# Mutating an antibody against Niabella acylphosphatase

The target is acylphosphatase from Niabella: MKTKKIVITGKVQGVFFRKSAKEQADIMGILGTAENQSDGSVLIYAAGDEEPLQRFTDWCRKGPANATVTQVEVTDVPETQEYRWFEILG

The starting binder is an antibody Fv: VH: QVQLQQWGAGLLKPSETLSLTCGVYGESFGYFDWSWVRQPPGKRLEWIGEIEDDGSILYHPSLKSRVTISLDMSKNQFSLNLTSVTAADTAVYFCARLLTTLRSVEGPWGQGTLVTVSS VL: DIQMTQSPSFVSASVGDRVTITCRASQGVFNNLAWYQQKPGKAPKLVIYAADVLQSGVPSRFSGSGSGTEFTLTISSLQPEDFATYYCQHLRFESSFGQGTKLEIK

Backbone model:
Amino acid sequence: MKTKKIVITGKVQGVFFRKSAKEQADIMGILGTAENQSDGSVLIYAAGDEEPLQRFTDWCRKGPANATVTQVEVTDVPETQEYRWFEILG
Amino acid sequence: QVQLQQWGAGLLKPSETLSLTCGVYGESFGYFDWSWVRQPPGKRLEWIGEIEDDGSILYHPSLKSRVTISLDMSKNQFSLNLTSVTAADTAVYFCARLLTTLRSVEGPWGQGTLVTVSS
Amino acid sequence: DIQMTQSPSFVSASVGDRVTITCRASQGVFNNLAWYQQKPGKAPKLVIYAADVLQSGVPSRFSGSGSGTEFTLTISSLQPEDFATYYCQHLRFESSFGQGTKLEIK
């Protein structure tokens, strides 16, 4: 079980990115959160096994159909929080 | 305390456009998602769609070709337009607040508007 | 579309009874399910969200369980104010409601 901080930059707000990420996370068994940032990026904390987490991260590089992803910054982070689900925060 | 009040015409003829507005009072309009739900007389609740605070919109597939939900952040309002109405669109229409993390209708709900489409 | 089917359609029970209502989804919805209570002439009220989390202000006699395709709402000791129609709603992307279960007090 690993946790990644994923910051997605581009045309990624107002395009269902958070809801689409939750759909993918639920399918792949990824827990965590998704939140819009004031600078226009989407911040995701994703927790899961290494292989599903890599698939989820790879999906984030594409995003939903209406998104234009220009950068994805991925950082391994210490386990800081227990997640029950993947939640959309704001 | 937050309150939702809704308004719009309640009597329509076939082929007209249903137009309802929901005003949000007492708290900030941002940070929440907003939804329209309807209930035909004596039948189940029907989810129409929702709009997120960032403008992302999701509609029920069966209504997608006829429905528009929109936000007006400057007026703290969101609206429903449903084109080409028929008698099957007769229902009580509710606006409602969703918490983003819940997606469920926490409330408050608007007071409800009976929309009748004449035959 | 994911269809939601509730059973039973009607329940007649006495005060103090344990009541269980079932909701079945035609496709898996994970834990993206809510339960609502609706009294005549009023807007619905959220009871349970995320399949098993009790909404604030709802009495602890209400509980939810299930995941995937099958979910239950349980009232452990029925009270007179609990007569209402109960709806489940899936929230996996698009959404829809079950047909409702009317709970009548004997």

Numbering runs sequentially along each chain. Binder residues are marked VH or VL, and unmarked residues belong to the target.

VH faces the G14–F16 loop, the positively charged helix residues R18 and K19, and strand residue I88. VL meets K22, E23, D26 and I27 further along the helix, plus loop residues R84 and W85. All structures and binding effects here come from computation rather than experiment.

## VH E52→T + VL F30→L + VL R92→T

VH E52 forms salt bridges with R18 and K19, VL F30 rests on D26 and I27, and VL R92 pairs with E23. Can smaller residues stand in?

The modelled interaction gets much weaker, with no reliable binding geometry. Lost charge pairing is a plausible cause, though no mutation is isolated.

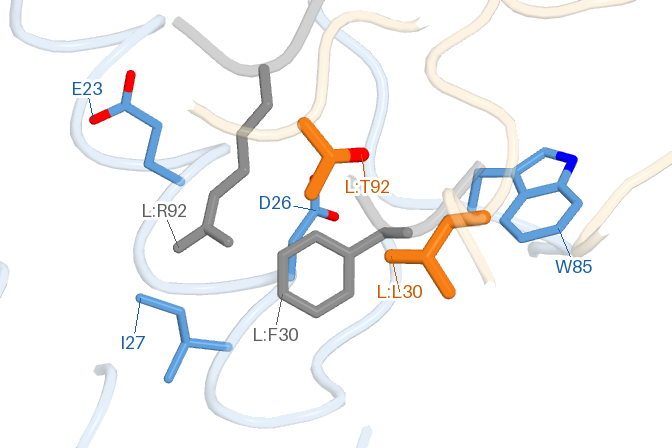
VL F30→L + VL R92→T near E23, D26, I27 and W85, with old side chains gray, new ones orange and target residues blue. Each close-up shows one of several predicted models, with close polar atoms joined by dashes; the text counts only contacts that most of the models share.

## VL V53→Y

VL V53 sits against W85. What does a tyrosine do there?

It is expected to hurt. The tyrosine touches R84 and W85 and hydrogen-bonds to R84, but losses elsewhere, including the bond from VL N32 to K22, may outweigh that.

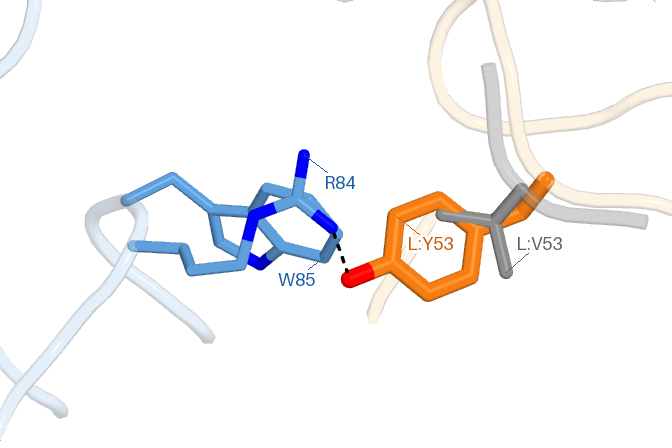
VL V53→Y beside R84 and W85.

## VL F30→Y

The ring of VL F30 covers D26 and I27. Does adding a hydroxyl matter?

The mutation is expected to reduce affinity. Tyrosine bonds to the D26 backbone but leaves I27, suggesting that the nonpolar contact is worth more.

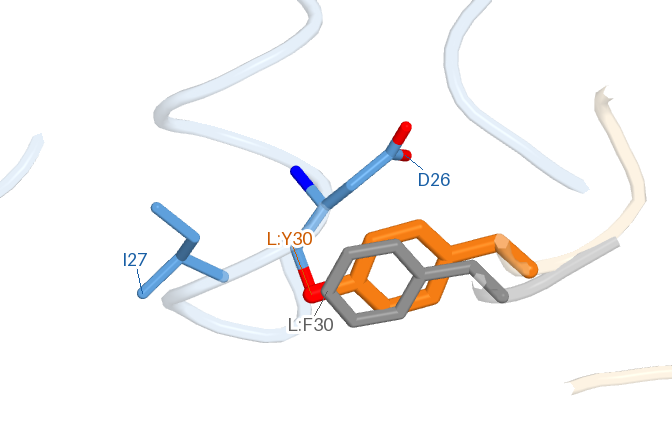
VL F30→Y beside D26 and I27.

## VH S56→Y + VL N32→Y + VL A50→V

VH S56 hydrogen-bonds to the V15 and F16 backbone, VL N32 bonds to K22 and D26, and VL A50 touches W85. What if all three grow?

This is predicted to destabilize the complex severely, leaving the antibody's placement uncertain. Crowding or lost hydrogen bonds could be responsible.

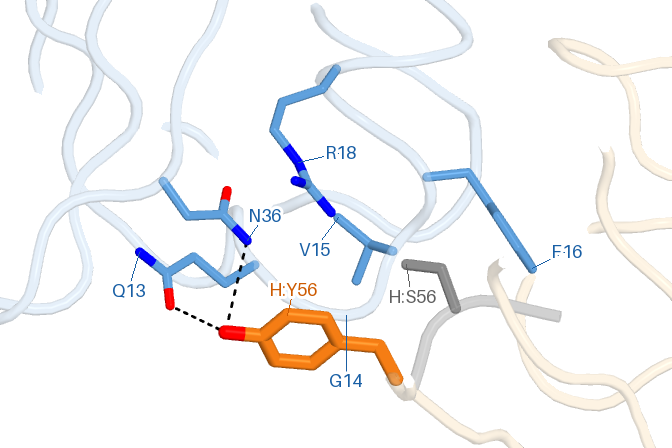
VH S56→Y near G14, V15, F16 and R18.

## VH I57→V + VH T101→F + VL F30→R

VH I57 grazes F16, VH T101 bonds backbone to backbone with I88, and VL F30 lies on D26 and I27. How do valine, phenylalanine and arginine fare?

They are expected to hurt badly. No trustworthy arrangement emerges, so contacts cannot explain why.

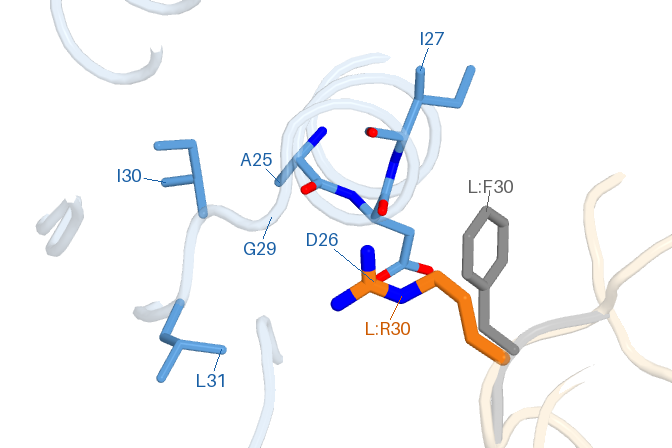
VL F30→R, laid onto the earlier design's pose, near D26 and I27.

## VH L58→F

VH L58 touches both F16 and K19. Does an aromatic ring suit this spot?

The modelled interaction gets weaker. Phenylalanine keeps only F16, and VH T100 loses I88. Leucine's shape probably spans the loop and helix better.

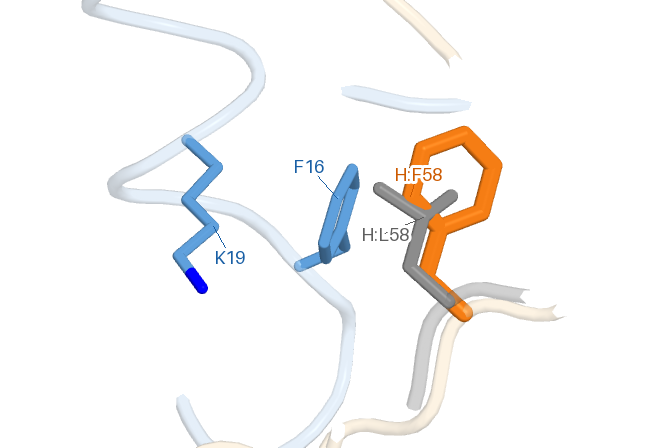
VH L58→F with F16 and K19.

## VL N32→V

The amide of VL N32 hydrogen-bonds to K22 and D26. Can nonpolar valine take its place?

The swap is predicted to destabilize the complex. Valine only brushes D26, and its inability to bond with these charged residues is the likely cost.

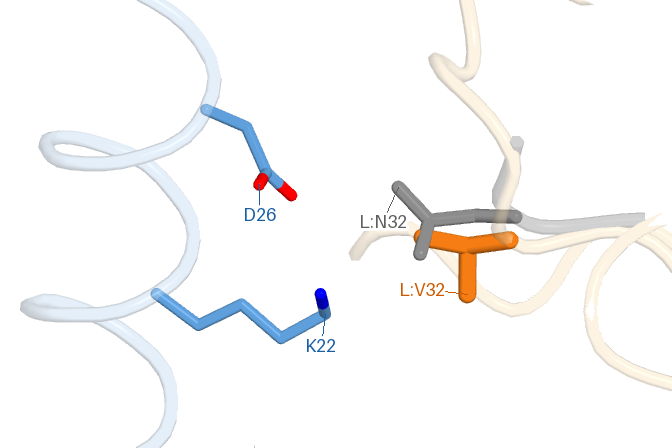
VL N32→V with K22 and D26.

## VH S56→T

VH S56 nestles against G14 and F16, bonding to the loop's backbone. What difference does one methyl group make?

It is expected to reduce affinity sharply, and no dependable pose remains. Threonine retains the hydroxyl, so branching next to the backbone may be what fits poorly.

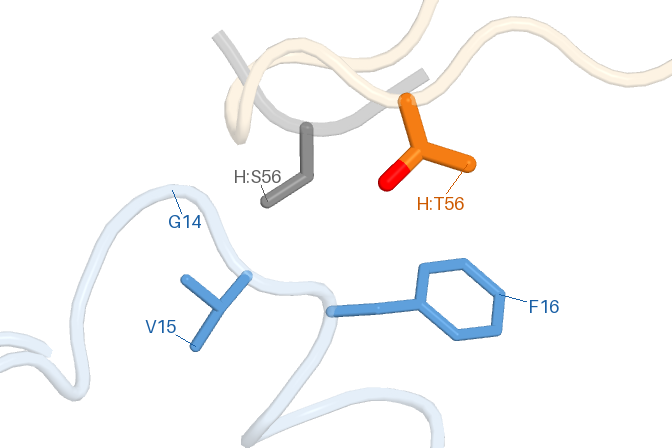
VH S56→T against G14, V15 and F16.

## VH D54→K

VH D54 pairs with R18 and hydrogen-bonds to N36 and the G14 backbone. What follows from reversing its charge?

The reversal is expected to hurt. Lysine bonds to Q13 and still touches G14, but the original bonds disappear, as does the bridge from VH D53 to R18. That arginine appears to favor acidic neighbors.

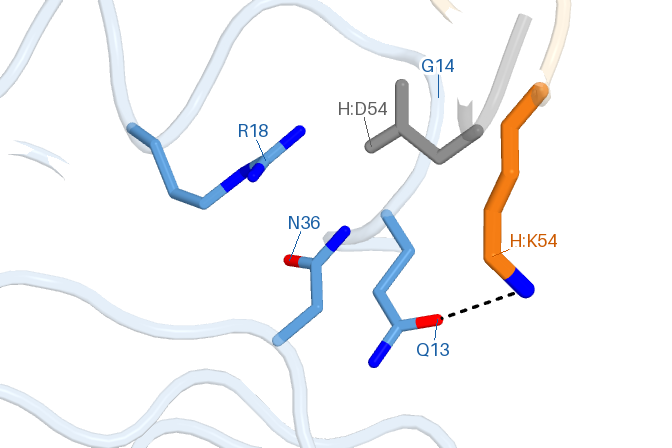
VH D54→K among Q13, G14, R18 and N36.

## VL F93→M

VL F93 leans on K19. How does flexible methionine compare?

It is expected to enhance affinity, making this candidate the best design so far. Methionine settles against E23, perhaps following the helix surface more easily than a rigid ring.

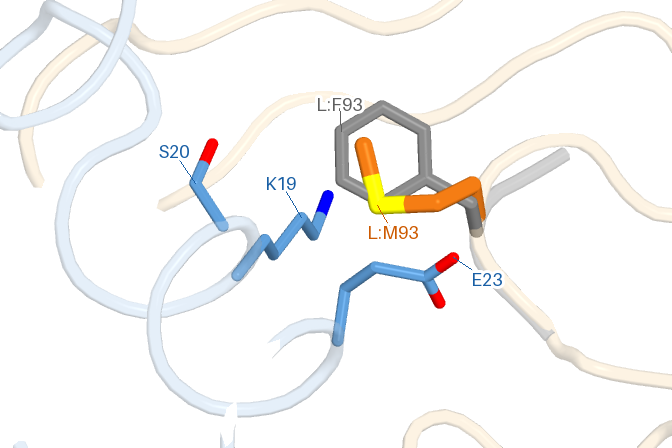
VL F93→M near K19, S20 and E23.

## VH E52→Y

With VL M93 carried forward, can tyrosine replace VH E52, the salt-bridge partner of R18 and K19?

The modelled interaction gets far weaker, and the antibody cannot be placed with confidence. Removing negative charge beside this basic pair is the likely reason.

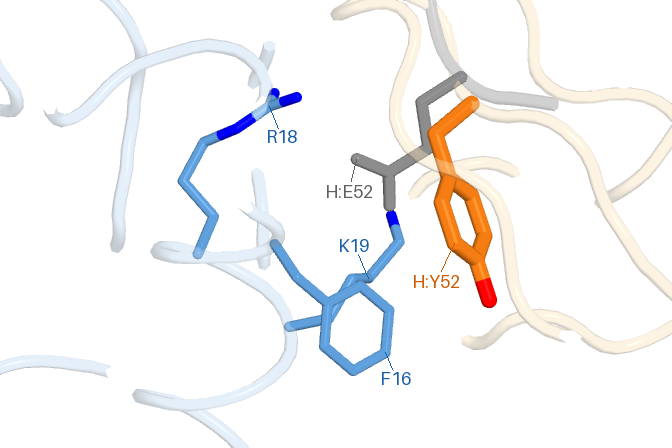
VH E52→Y near F16, R18 and K19.

## VH S56→E + VH L99→Y + VH G107→A

VH S56 bonds to the V15 and F16 backbone, while VH L99 and VH G107 have no lasting target contact. What do glutamate, tyrosine and alanine bring?

Together they are predicted to stabilize the complex, and all are kept. VH E56 holds the F16 backbone and bridges to R18, VH Y99 skims K19 and K22, and VH A107 stays clear of the target. VH R103 also loses its like-charge encounter with K19. Better charge matching may explain the gain, but no single mutation can be credited.

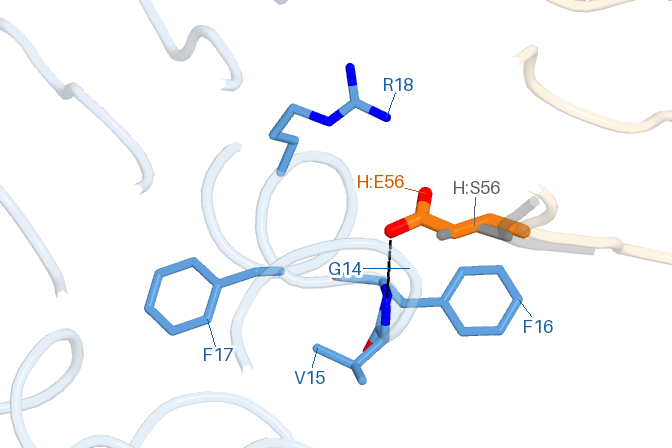
VH S56→E beside G14, V15, F16 and R18.

## VH D33→A

In the best design so far, VH D33 forms a salt bridge with K19. What happens when it is trimmed to alanine?

The modelled interaction gets stronger, so the mutation stays. Alanine makes no steady contact, but neighboring VH F32 now lies against R18, K19 and I88. That packing may be worth more than a bridge to a lysine that also has VH E50 as a partner.

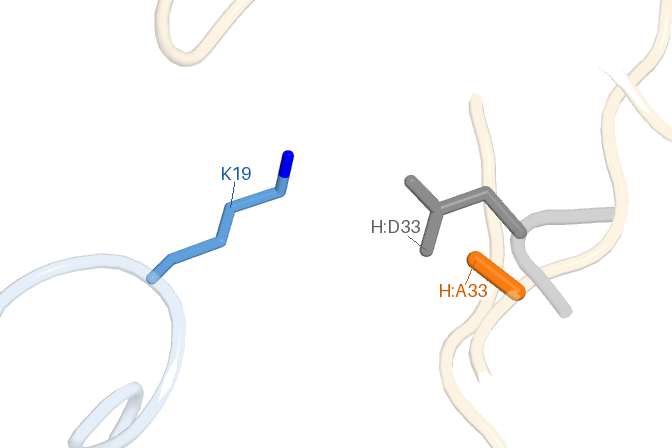
VH D33→A beside K19.

## VH D54→F + VL F30→N + VL R92→Y

VH D54 engages G14, R18 and N36, VL F30 covers D26 and I27, and VL R92 pairs with E23. What if both charges become rings and the ring becomes an amide?

This candidate is expected to reduce affinity greatly. The antibody shifts, VH F54 scarcely reaches G14, and VH F32 loses its packing. VL N30 meets D26 and W85 and VL Y92 touches E23, apparently too little to replace the salt bridges.

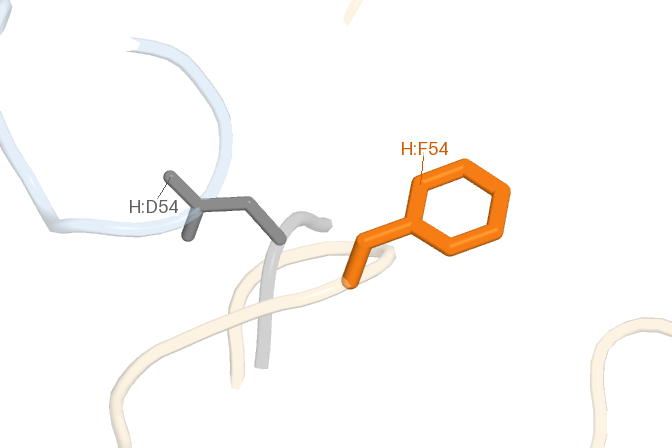
VH D54→F, with the old binder laid onto the new pose and no target residue close enough to draw.

## VH E52→W + VL F30→G + VL N31→M

VH E52 now bridges to R18 alone, VL F30 rests on D26 and I27, and VL N31 grazes W85. What comes of redistributing their bulk?

The combination is expected to hurt. VH W52 contacts R18, K19 and I88, and VL M31 meets W85, but VL G30 loses touch with the target. The new packing probably falls short of the bridge and ring given up.

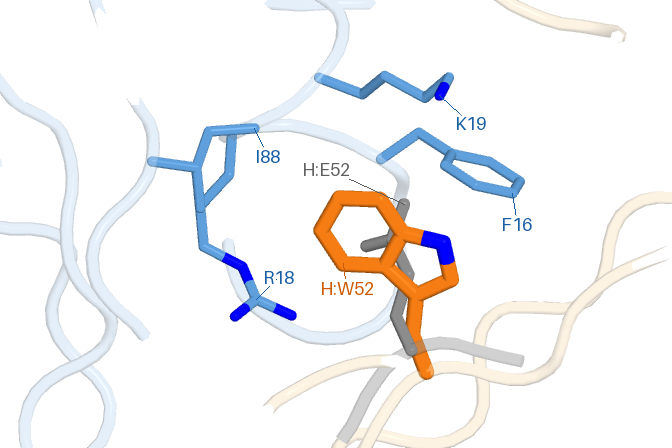
VH E52→W among F16, R18, K19 and I88.

## VL F30→L + VL N32→L + VL D52→E

VL F30 touches D26 and I27, VL N32 bonds to K22 and D26, and VL D52 pairs with R84. Do two leucines and a longer acid suit these partners?

They are predicted to destabilize the complex substantially. VL L30 keeps only D26, VL L32 just brushes K22, and VL E52 loses R84 despite retaining its charge. These losses likely add up.

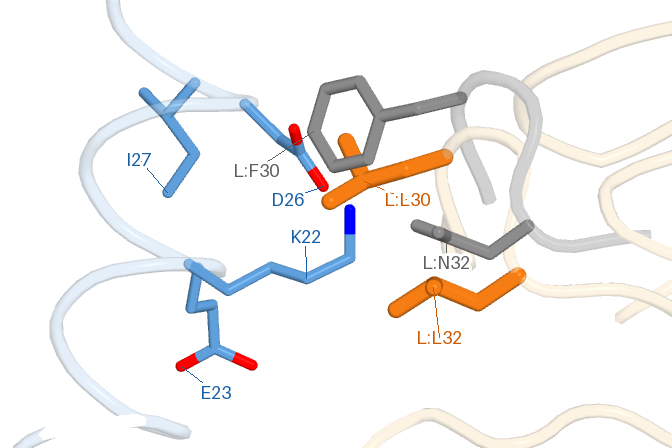
VL F30→L + VL N32→L near K22, E23, D26 and I27.

## VH G30→Y

VH G30 has no persistent contact with the target. Can tyrosine reach it?

Predicted affinity is essentially unchanged, and glycine stays. Tyrosine finds no steady partner either, presumably because this position lies outside the interface.

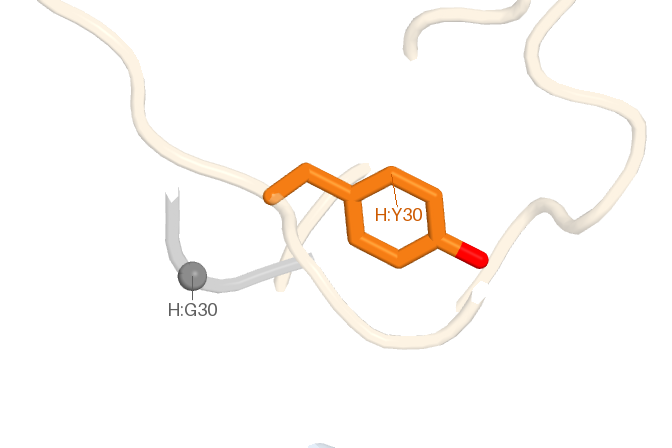
VH G30→Y, with the old binder laid onto the new pose and no target residue within drawing range.

## VH D33→A + VH S56→E + VH L99→Y + VH G107→A + VL F93→M

The best design overall carries these mutations: VH: QVQLQQWGAGLLKPSETLSLTCGVYGESFGYFAWSWVRQPPGKRLEWIGEIEDDGEILYHPSLKSRVTISLDMSKNQFSLNLTSVTAADTAVYFCARLYTTLRSVEAPWGQGTLVTVSS VL: DIQMTQSPSFVSASVGDRVTITCRASQGVFNNLAWYQQKPGKAPKLVIYAADVLQSGVPSRFSGSGSGTEFTLTISSLQPEDFATYYCQHLRMESSFGQGTKLEIK

Its modelled interaction is far stronger than the starting antibody's, and its interface is predicted with confidence.

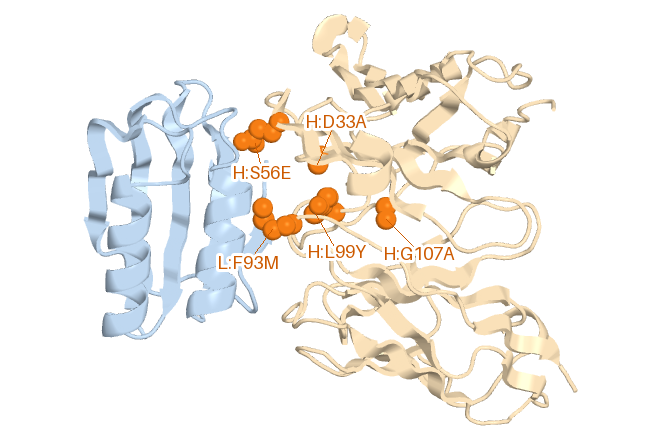
The final complex, with the target pale blue, the binder pale orange and mutated side chains as orange spheres.

## What this target wants

The predictions favor well-placed acids around the basic patch: VH E50 for K19, and VH E52, VH D53 and VH D54 for R18. Yet alanine is preferred at VH 33, where it accompanies packing by VH F32. Against the G14–F16 loop, they favor leucine at VH 58 and serine or glutamate at VH 56, the latter tested only in combination.

Along the helix, the preferred partners are nonpolar VL F30, hydrogen-bonding VL N32, positive VL R92 and flexible VL M93. Short, acidic VL D52 serves R84, while compact VL A50 and VL V53 sit on W85.

The predictions argue against removing the acid at VH 52 or VH 54, placing threonine at VH 56, or making VL 32 nonpolar. They also disfavor tyrosine at VL 30 or VL 53 and phenylalanine at VH 58, where added bulk comes with the loss of existing contacts.